# Tuning a minibinder against a cytoskeleton assembly control protein

A methionine in a helix near the end of the target chain sits among three side chains of the starting binder, one of them a tryptophan. The target is a cytoskeleton assembly control protein from Rhodopirellula europaea, possibly a single domain of it, and the binder is a mostly helical protein of 92 residues.

Target sequence: MTEKKVAKSVDVLDSTKTRTWIDNTGNWGTDGRLVEVRENEIQILKTNGRTCTVPMERLSEADRAYVDSIRAQVSELLFAMASVD

Starting binder: SRRDMRRIRRLIRENKKSPPLRFHLQILRMATRNLLKNAKSMSKRRVAKVARNIIRWAEKQIRKARKNYPENYEDYQETLEADLERQRRLQQ

In silico complex, binder last:
């Protein structure tokens, strides 16, 4: 699983398209795109142009899985950038 | 690395003006921070090579985002309208 450099450099923008976010109670939701990932929270740029900050623990399982996949892609990218001969 | 660092700082500044690119800006900051933290234990040649990798990646992402931004905006508007309609139904 170590030789897929090209595909990873292409995926980041597509992974941050506008999506519907739902919290873990189902009572809060918004439409927006992921614009920042911190250790325990994310920032979403909503379709109305405003941002909101959401704790990871407040996200639905599906949204948390999405964010975790983005974290993994970022980690692989940072490693690839620093990997020189 | 002085010239490369000026170019990275310029890319960061330019991308602050484009909200859809905020995540790419975060990645650029993370990569730059890691490079600066590790630079004391690296040769100058190695530092320059990593900086060039970072710049190359960032420029590629900016070009890709410019091509895709208008399409994302249209999807954005449709999604907002559908969500508002769904919320109205749930309130009844």
């Amino acid at each position: 699983m170590t030789e897929k450099k090209v595909a990873k450099s292409v995926d980041v923008l597509d992974s941050t398209k506008t999506r519907t976010w739902i919290d873990n109670t189902g009572n809060w939701g918004t439409d927006g795109r992921l614009v920042e990932v911190r250790e325990n929270e994310i920032q979403i740029l909503k379709t109305n142009g405003r941002t909101c900050t959401v704790p990871m623990e407040r996200l639905s399982e599906a949204d948390r899985a999405y964010v975790d996949s983005i974290r993994a892609q970022v980690s692989e990218l940072l490693f690839a950038m620093a990997s020189v001969d | 690395s002085r010239r490369d660092m000026r170019r990275i700082r310029r890319l960061i500044r330019e991308n602050k003006k484009s909200p859809p690119l905020r995540f790419h800006l975060q990645i650029l900051r993370m990569a730059t921070r890691n490079l600066l933290k590790n630079a004391k234990s690296m040769s100058k040649r190695r530092v320059a090579k990593v900086a060039r990798n970072i710049i190359r990646w960032a420029e590629k992402q900016i070009r890709k985002a410019r091509k895709n931004y208008p399409e994302n905006y249209e999807d954005y508007q449709e999604t907002l309208e559908a969500d508002l309609e769904r919320q109205r139904r749930l309130q009844q």

That methionine is target Met81, met by binder Asn53, Ile54 and Trp57. Below, target residues are always identified as such, and all others belong to the binder. Every structure and every change in binding is a computer prediction rather than a measurement. Each variant is built on, and compared with, the current lead.

## Variant 1: N15L and F23L

Asn15 makes no lasting target contact. Phe23, in helix 2, lies against target Val12, Thr16, Val35, Val37, Ile70 and Val74. Predicted binding is greatly improved, and this variant becomes the current lead.

Leu23 keeps target Val12 and Val35, along with the backbone hydrogen bond to the latter, while Leu15 stays off the interface. A smaller hydrophobic side chain may fit more comfortably, although neither substitution is tested alone.

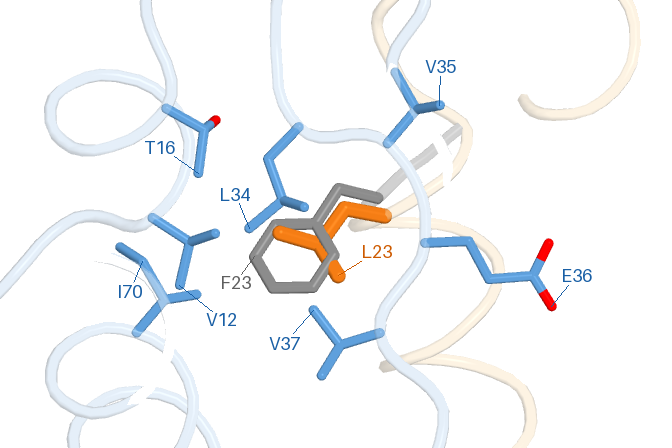
F23L is shown with the old side chain in gray, the new one in orange, and target residues, including Val12, Thr16 and Val35, in blue. Only one of the repeated predictions is pictured each time, with dashes for its possible hydrogen bonds; a bond that most other predictions lack is treated as absent in the text.

## Variant 2: P20D, I54V and L84T

Pro20 rests on target Arg33 and Leu45, Ile54 on target Met81, and Leu84 on target Thr18 and Asp31. Computed binding goes down, so the lead stands.

The binder shifts. Val54 still reaches the methionine, but Asp20 only grazes the target and Thr84 loses contact. Reduced nonpolar coverage is a plausible cause.

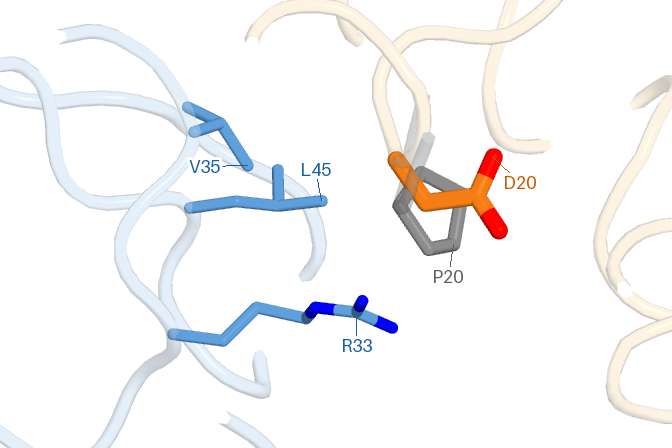
P20D is shown beside target Arg33, Val35 and Leu45.

## Variant 3: L23I and A65D

Leu23 contacts target Val12 and Val35, while Ala65 brushes target Leu13. The predicted effect is strongly negative, and both substitutions are dropped.

Ile23 keeps its backbone hydrogen bond but trades target Val12 for Thr16 and Leu34. Asp65 meets target Leu13 and forms a salt bridge with target Arg33, which loses its hydrogen bond to the binder's Tyr69. Either isoleucine's branching near the backbone or a charge beside leucine could be costly.

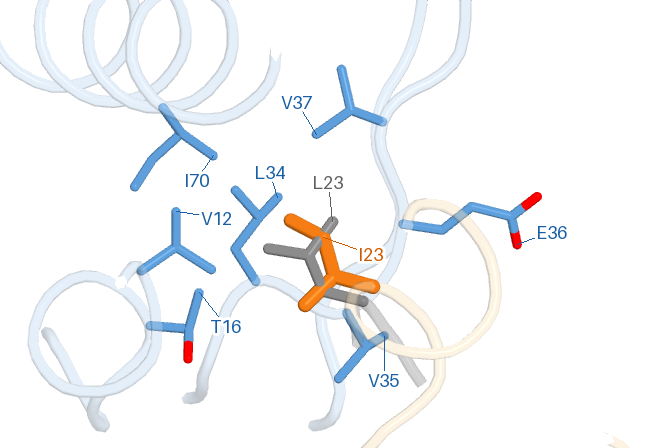
L23I is shown among target Val12, Thr16, Leu34 and Val35.

## Variant 4: I27W and Q77N

Ile27 nestles among target Val12, Val74 and Leu77. Gln77, in the binder's strand, hydrogen-bonds to the backbone of target Thr47. In the prediction, this variant scores far below the current lead and is set aside.

Trp27 retains only target Val74, and the binder moves. Asn77 bonds to target Thr51 and Thr53 and Glu74 gains a salt bridge to target Arg50, but Asn53 loses its bond to target Met81. The indole may be too large for isoleucine's niche.

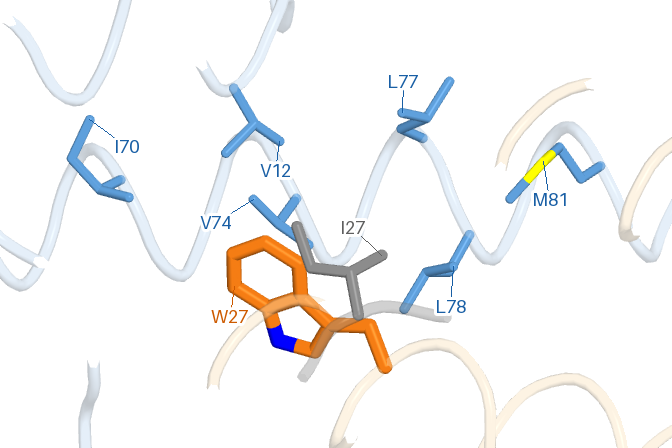
I27W is shown with target Val12, Val74 and Leu77.

## Variant 5: P20T, W57F and K64Q

Pro20 touches target Arg33 and Leu45, Trp57 covers target Leu77 and Met81, and Lys64 forms salt bridges with target Asp11 and Asp14. Predicted binding is reduced, leaving the lead in place.

Thr20 remains in contact and Phe57 keeps tryptophan's partners, whereas Gln64 disengages. Losing the positive charge beside these aspartates is the most evident explanation, though the smaller ring may also matter.

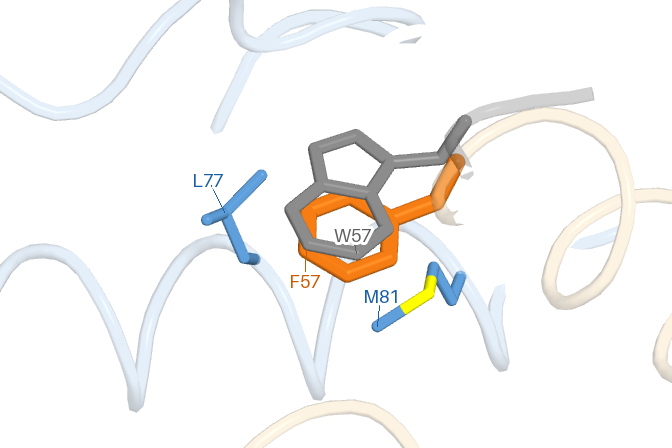
W57F is shown against target Leu77 and Met81.

## Variant 6: L23R, N34Y, N68V and L80A

Leu23 sits against target Val12 and Val35, and Leu80 against target Thr18. Asn34 and Asn68 lightly touch target Leu78 and Leu13, respectively. Computed binding falls sharply, and the variant is discarded.

The model cannot place this binder reliably, so new contacts are unknown. Burying arginine's charge among valines is a likely difficulty, but the other substitutions may contribute.

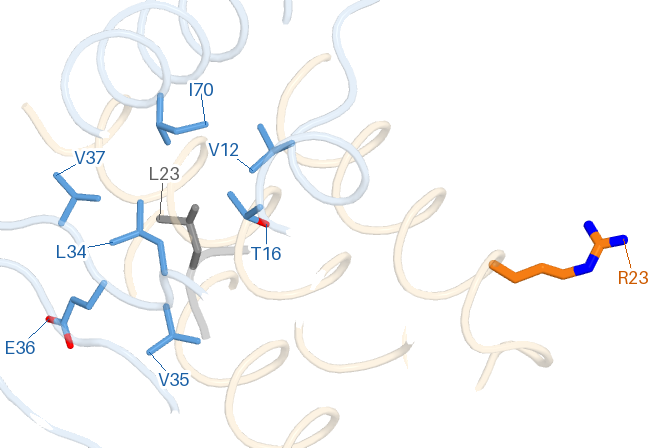
L23R is laid onto the earlier design's pose, near target Val12, Val35 and Val37.

## Variant 7: M30L, A31S and R88H

Met30 lies on target Leu78, Ala31 skims target Leu78 and Met81, and Arg88 has no stable partner on the target. The combination is predicted to be deleterious and is not kept.

Leu30 preserves methionine's contact, Ser31 meets target Met81, and His88 stays clear. The contacts do not explain the decline.

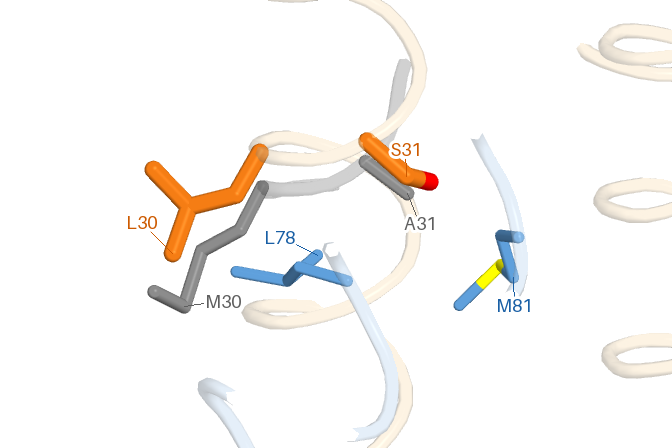
M30L and A31S are shown facing target Leu78 and Met81.

## Variant 8: R22S and Y69L

Arg22 lies across target Val35, pairs with target Glu36 and hydrogen-bonds to target Gln43. Tyr69, in a loop, contacts target Leu13 and hydrogen-bonds to target Arg33. Predicted binding is reduced, and the lead stays.

Ser22 keeps only the valine contact, Leu69 leaves the interface, and the binder repositions. Both original side chains carry polar groups at a distance from the backbone, a reach their replacements probably cannot match.

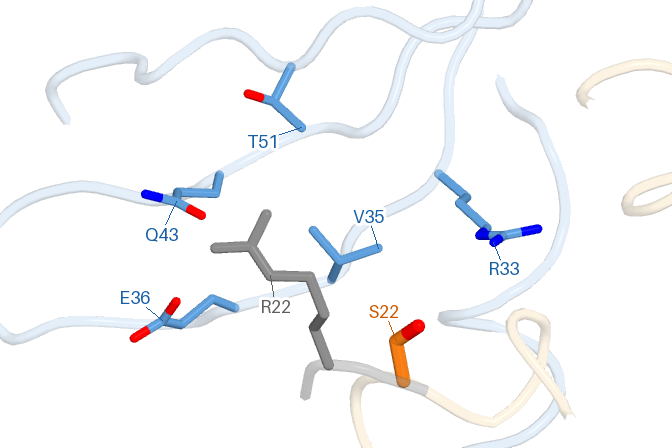
R22S is shown near target Val35, Glu36 and Gln43.

## Variant 9: R22E, I27F, Y69N and E81L

Arg22 engages target Val35, Glu36 and Gln43, and Ile27 meets target Val12, Val74 and Leu77. Tyr69 touches target Leu13 and Arg33, while Glu81 has no settled contact. The predicted effect is strongly negative, so none is retained.

No dependable binding arrangement emerges. Glu22 could repel target Glu36, and Phe27 could crowd its niche, as suspected for tryptophan.

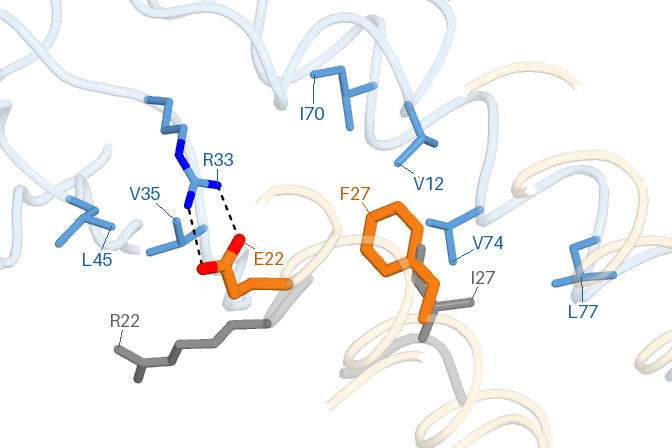
I27F and R22E are shown with target Val12, Val35, Val74 and Leu77.

## Variant 10: A65L and Q77I

Ala65 is at the edge of target Leu13, and Gln77 bonds to the backbone of target Thr47. Computed binding goes down steeply, and the lead carries on.

Leu65 settles against target Leu13, but Ile77 loses contact and the binder shifts. As with A65D, Tyr69 loses its bond to target Arg33, suggesting that larger residues at 65 disturb this region. Isoleucine also lacks a side-chain group for hydrogen bonding.

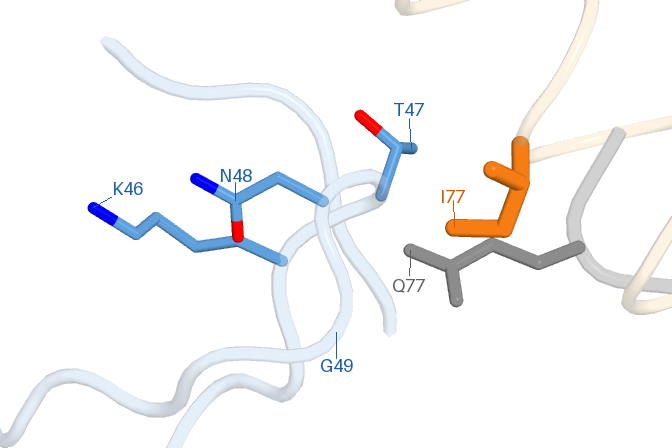
Q77I is shown beside target Lys46, Thr47, Asn48 and Gly49.

## Variant 11: I27L, R46K, N53G and Q77D

Ile27 contacts target Val12, Val74 and Leu77, and Arg46 rests on target Val84. Asn53 and Gln77 bond to the backbones of target Met81 and Thr47, respectively. This variant is predicted to score far below the current lead and is rejected.

In a shifted pose, Leu27 touches target Leu13 and Val74, Lys46 makes only glancing contact, and Gly53 makes none. Asp77 hydrogen-bonds to target Gln43, Thr51, Cys52 and Thr53. These gains apparently cannot offset losses along the target's helix, and glycine may also loosen binder helix 3.

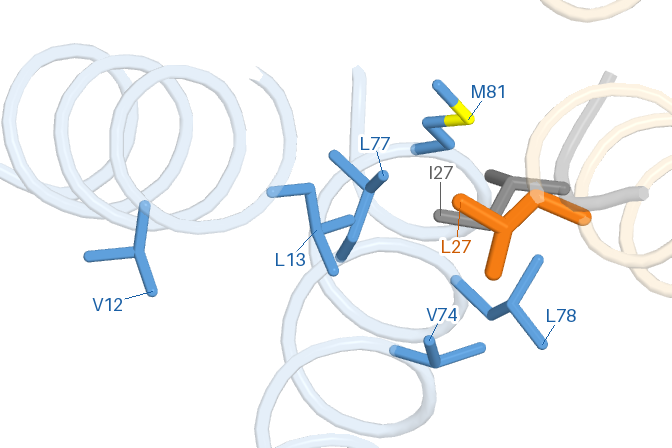
I27L is shown among target Val12, Leu13, Val74 and Leu77.

## Variant 12: D4L, P20E and H24P

Asp4 is off the interface, and Pro20 touches target Arg33 and Leu45. His24 contacts target Val12 and Leu13, hydrogen-bonding to the leucine's backbone. Predicted binding is improved, and all three substitutions enter the new lead.

Leu4 makes no contact, Glu20 forms a backbone hydrogen bond with target Arg33, and Pro24 keeps target Leu13. Ala31 also closes on target Met81. Thr20 made a similar bond in an unsuccessful variant, so that bond alone is a doubtful explanation. Moving the proline may subtly reshape the start of helix 2.

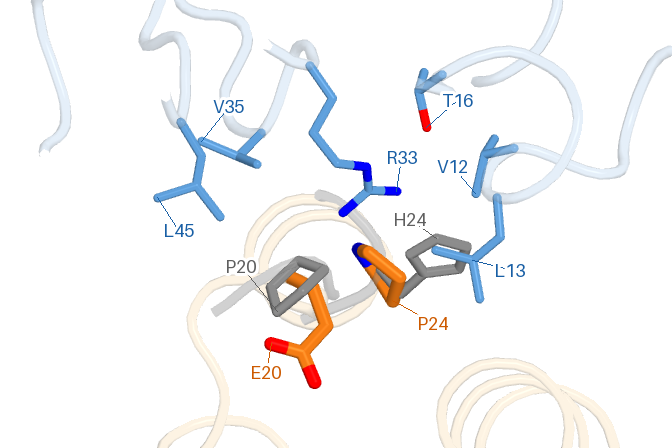
P20E and H24P are shown with target Val12, Leu13, Arg33 and Leu45.

## Variant 13: L15N, A48K, Q77D and E85A

In the current lead, none of Leu15, Ala48, Gln77 and Glu85 holds a persistent target contact. Computed binding goes up, and this variant takes over as the lead.

Of the new residues, only Asp77 engages, hydrogen-bonding to target Thr51. The binder shifts, bringing Met30 to target Val74, Ala65 to target Leu13 and Tyr73 to target Leu45, while Arg22 loses its salt bridge. Aspartate may help align the binder's strand with the target's, although variant 11 shows that it does not guarantee a gain. The return of Asn15 suggests that Leu15 is dispensable.

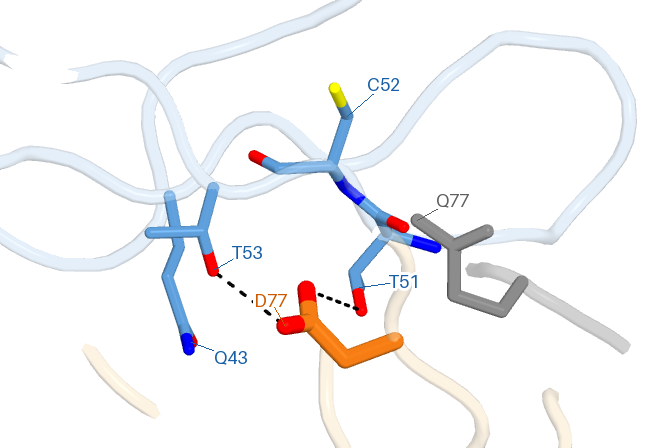
Q77D is shown near target Gln43, Thr51, Cys52 and Thr53, with the old binder laid onto the new pose.

## Variant 14: R56E, K64E and R88D

Arg56 and Arg88 graze target Val6 and Asn27, respectively. Lys64 contacts target Leu13 and forms salt bridges with target Asp11 and Asp14. The predicted effect is negative, and the lead is retained.

Glu56 and Asp88 lose contact, and Glu64 only brushes target Leu13. Together with K64Q, this suggests that the acidic patch prefers a positive partner, though neither variant isolates position 64.

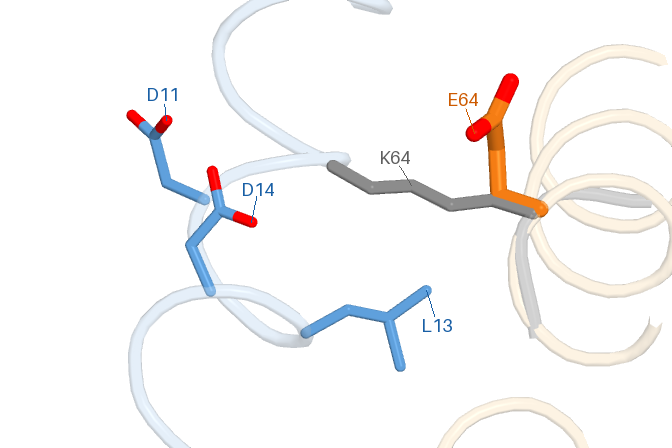
K64E is shown beside target Asp11, Leu13 and Asp14.

## Variant 15: L23K, A31G and Y69L

Leu23 meets target Val12 and Val35, Ala31 lies just within reach of target Leu78 and Met81, and Tyr69 leans on target Arg33. Predicted binding is greatly reduced, so the lead remains.

The binder's placement is too uncertain to assign contacts. As with L23R, a charge in the valine-lined pocket is a likely cause, perhaps compounded by a helix-weakening glycine and the loss of tyrosine.

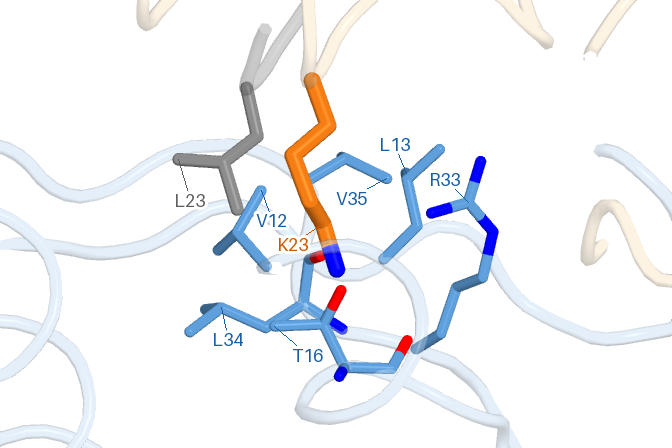
L23K is laid onto the earlier design's pose, near target Val12, Thr16 and Val35.

## Variant 16: A31L and R88E

Ala31 makes light contact with target Leu78 and Met81, as does Arg88 with target Asn27. The pair is predicted to be strongly deleterious and is not adopted.

Glu88 is out of contact. Leu31 reaches target Leu77, Leu78 and Met81, but Ile27, Arg46 and Val50 lose target Leu77, Val84 and Ala82, respectively. The extra bulk may wedge the helices apart, gaining local contact at its neighbors' expense.

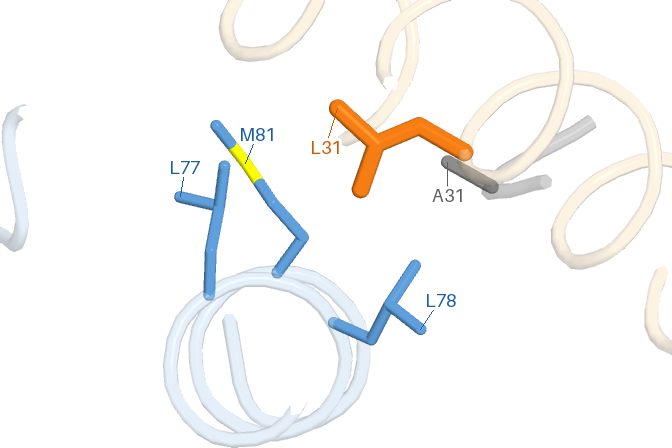
A31L is shown against target Leu77, Leu78 and Met81.

## What the target wants from a binder

The best design is variant 13, which carries D4L, P20E, F23L, H24P, A48K, Q77D and E85A. Its interface is confidently modelled, and its predicted binding is far better than that of the starting binder.

Final binder: SRRLMRRIRRLIRENKKSPELRLPLQILRMATRNLLKNAKSMSKRRVKKVARNIIRWAEKQIRKARKNYPENYEDYDETLEADLARQRRLQQ

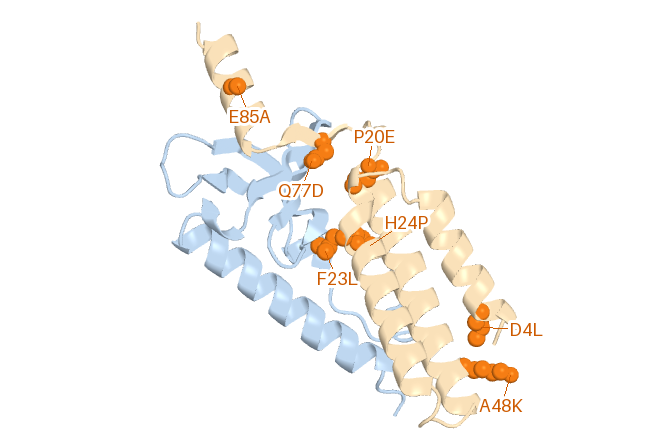
The whole final complex is shown with the target in pale blue, the binder in pale orange, and side chains that differ from the start as orange spheres.

Because substitutions come in groups, preferences at single positions are inferences. The predictions favor closely fitted, medium-sized hydrophobic residues in helix 2: Leu23 against target Val12 and Val35, Ile27 against target Val12, Val74 and Leu77, and Met30 against target Val74 and Leu78. From helix 3, nonpolar Ile54 and Trp57 cover target Met81, Asn53 bonds to its backbone, and Val50 meets target Ala82 and Val84.

Around this core, the predictions favor a positive Lys64 beside target Asp11 and Asp14, a long polar Arg22 reaching target Gln43, and Tyr69 against target Arg33. Along the target's strand, Tyr76 and Glu78 make backbone hydrogen bonds and Asp77 bonds to target Thr51. Acidic Glu78, Glu81 and Asp83 complement target Lys46, Arg50 and Arg58, while Leu80 and Leu84 cover target Trp28.

The predictions argue against charge or isoleucine at 23, aromatic rings or leucine at 27, enlarging the alanines at 31 and 65, and removing the positive charge at 22 or 64. Throughout, they favor a side chain that suits its own site while leaving its neighbors' contacts intact.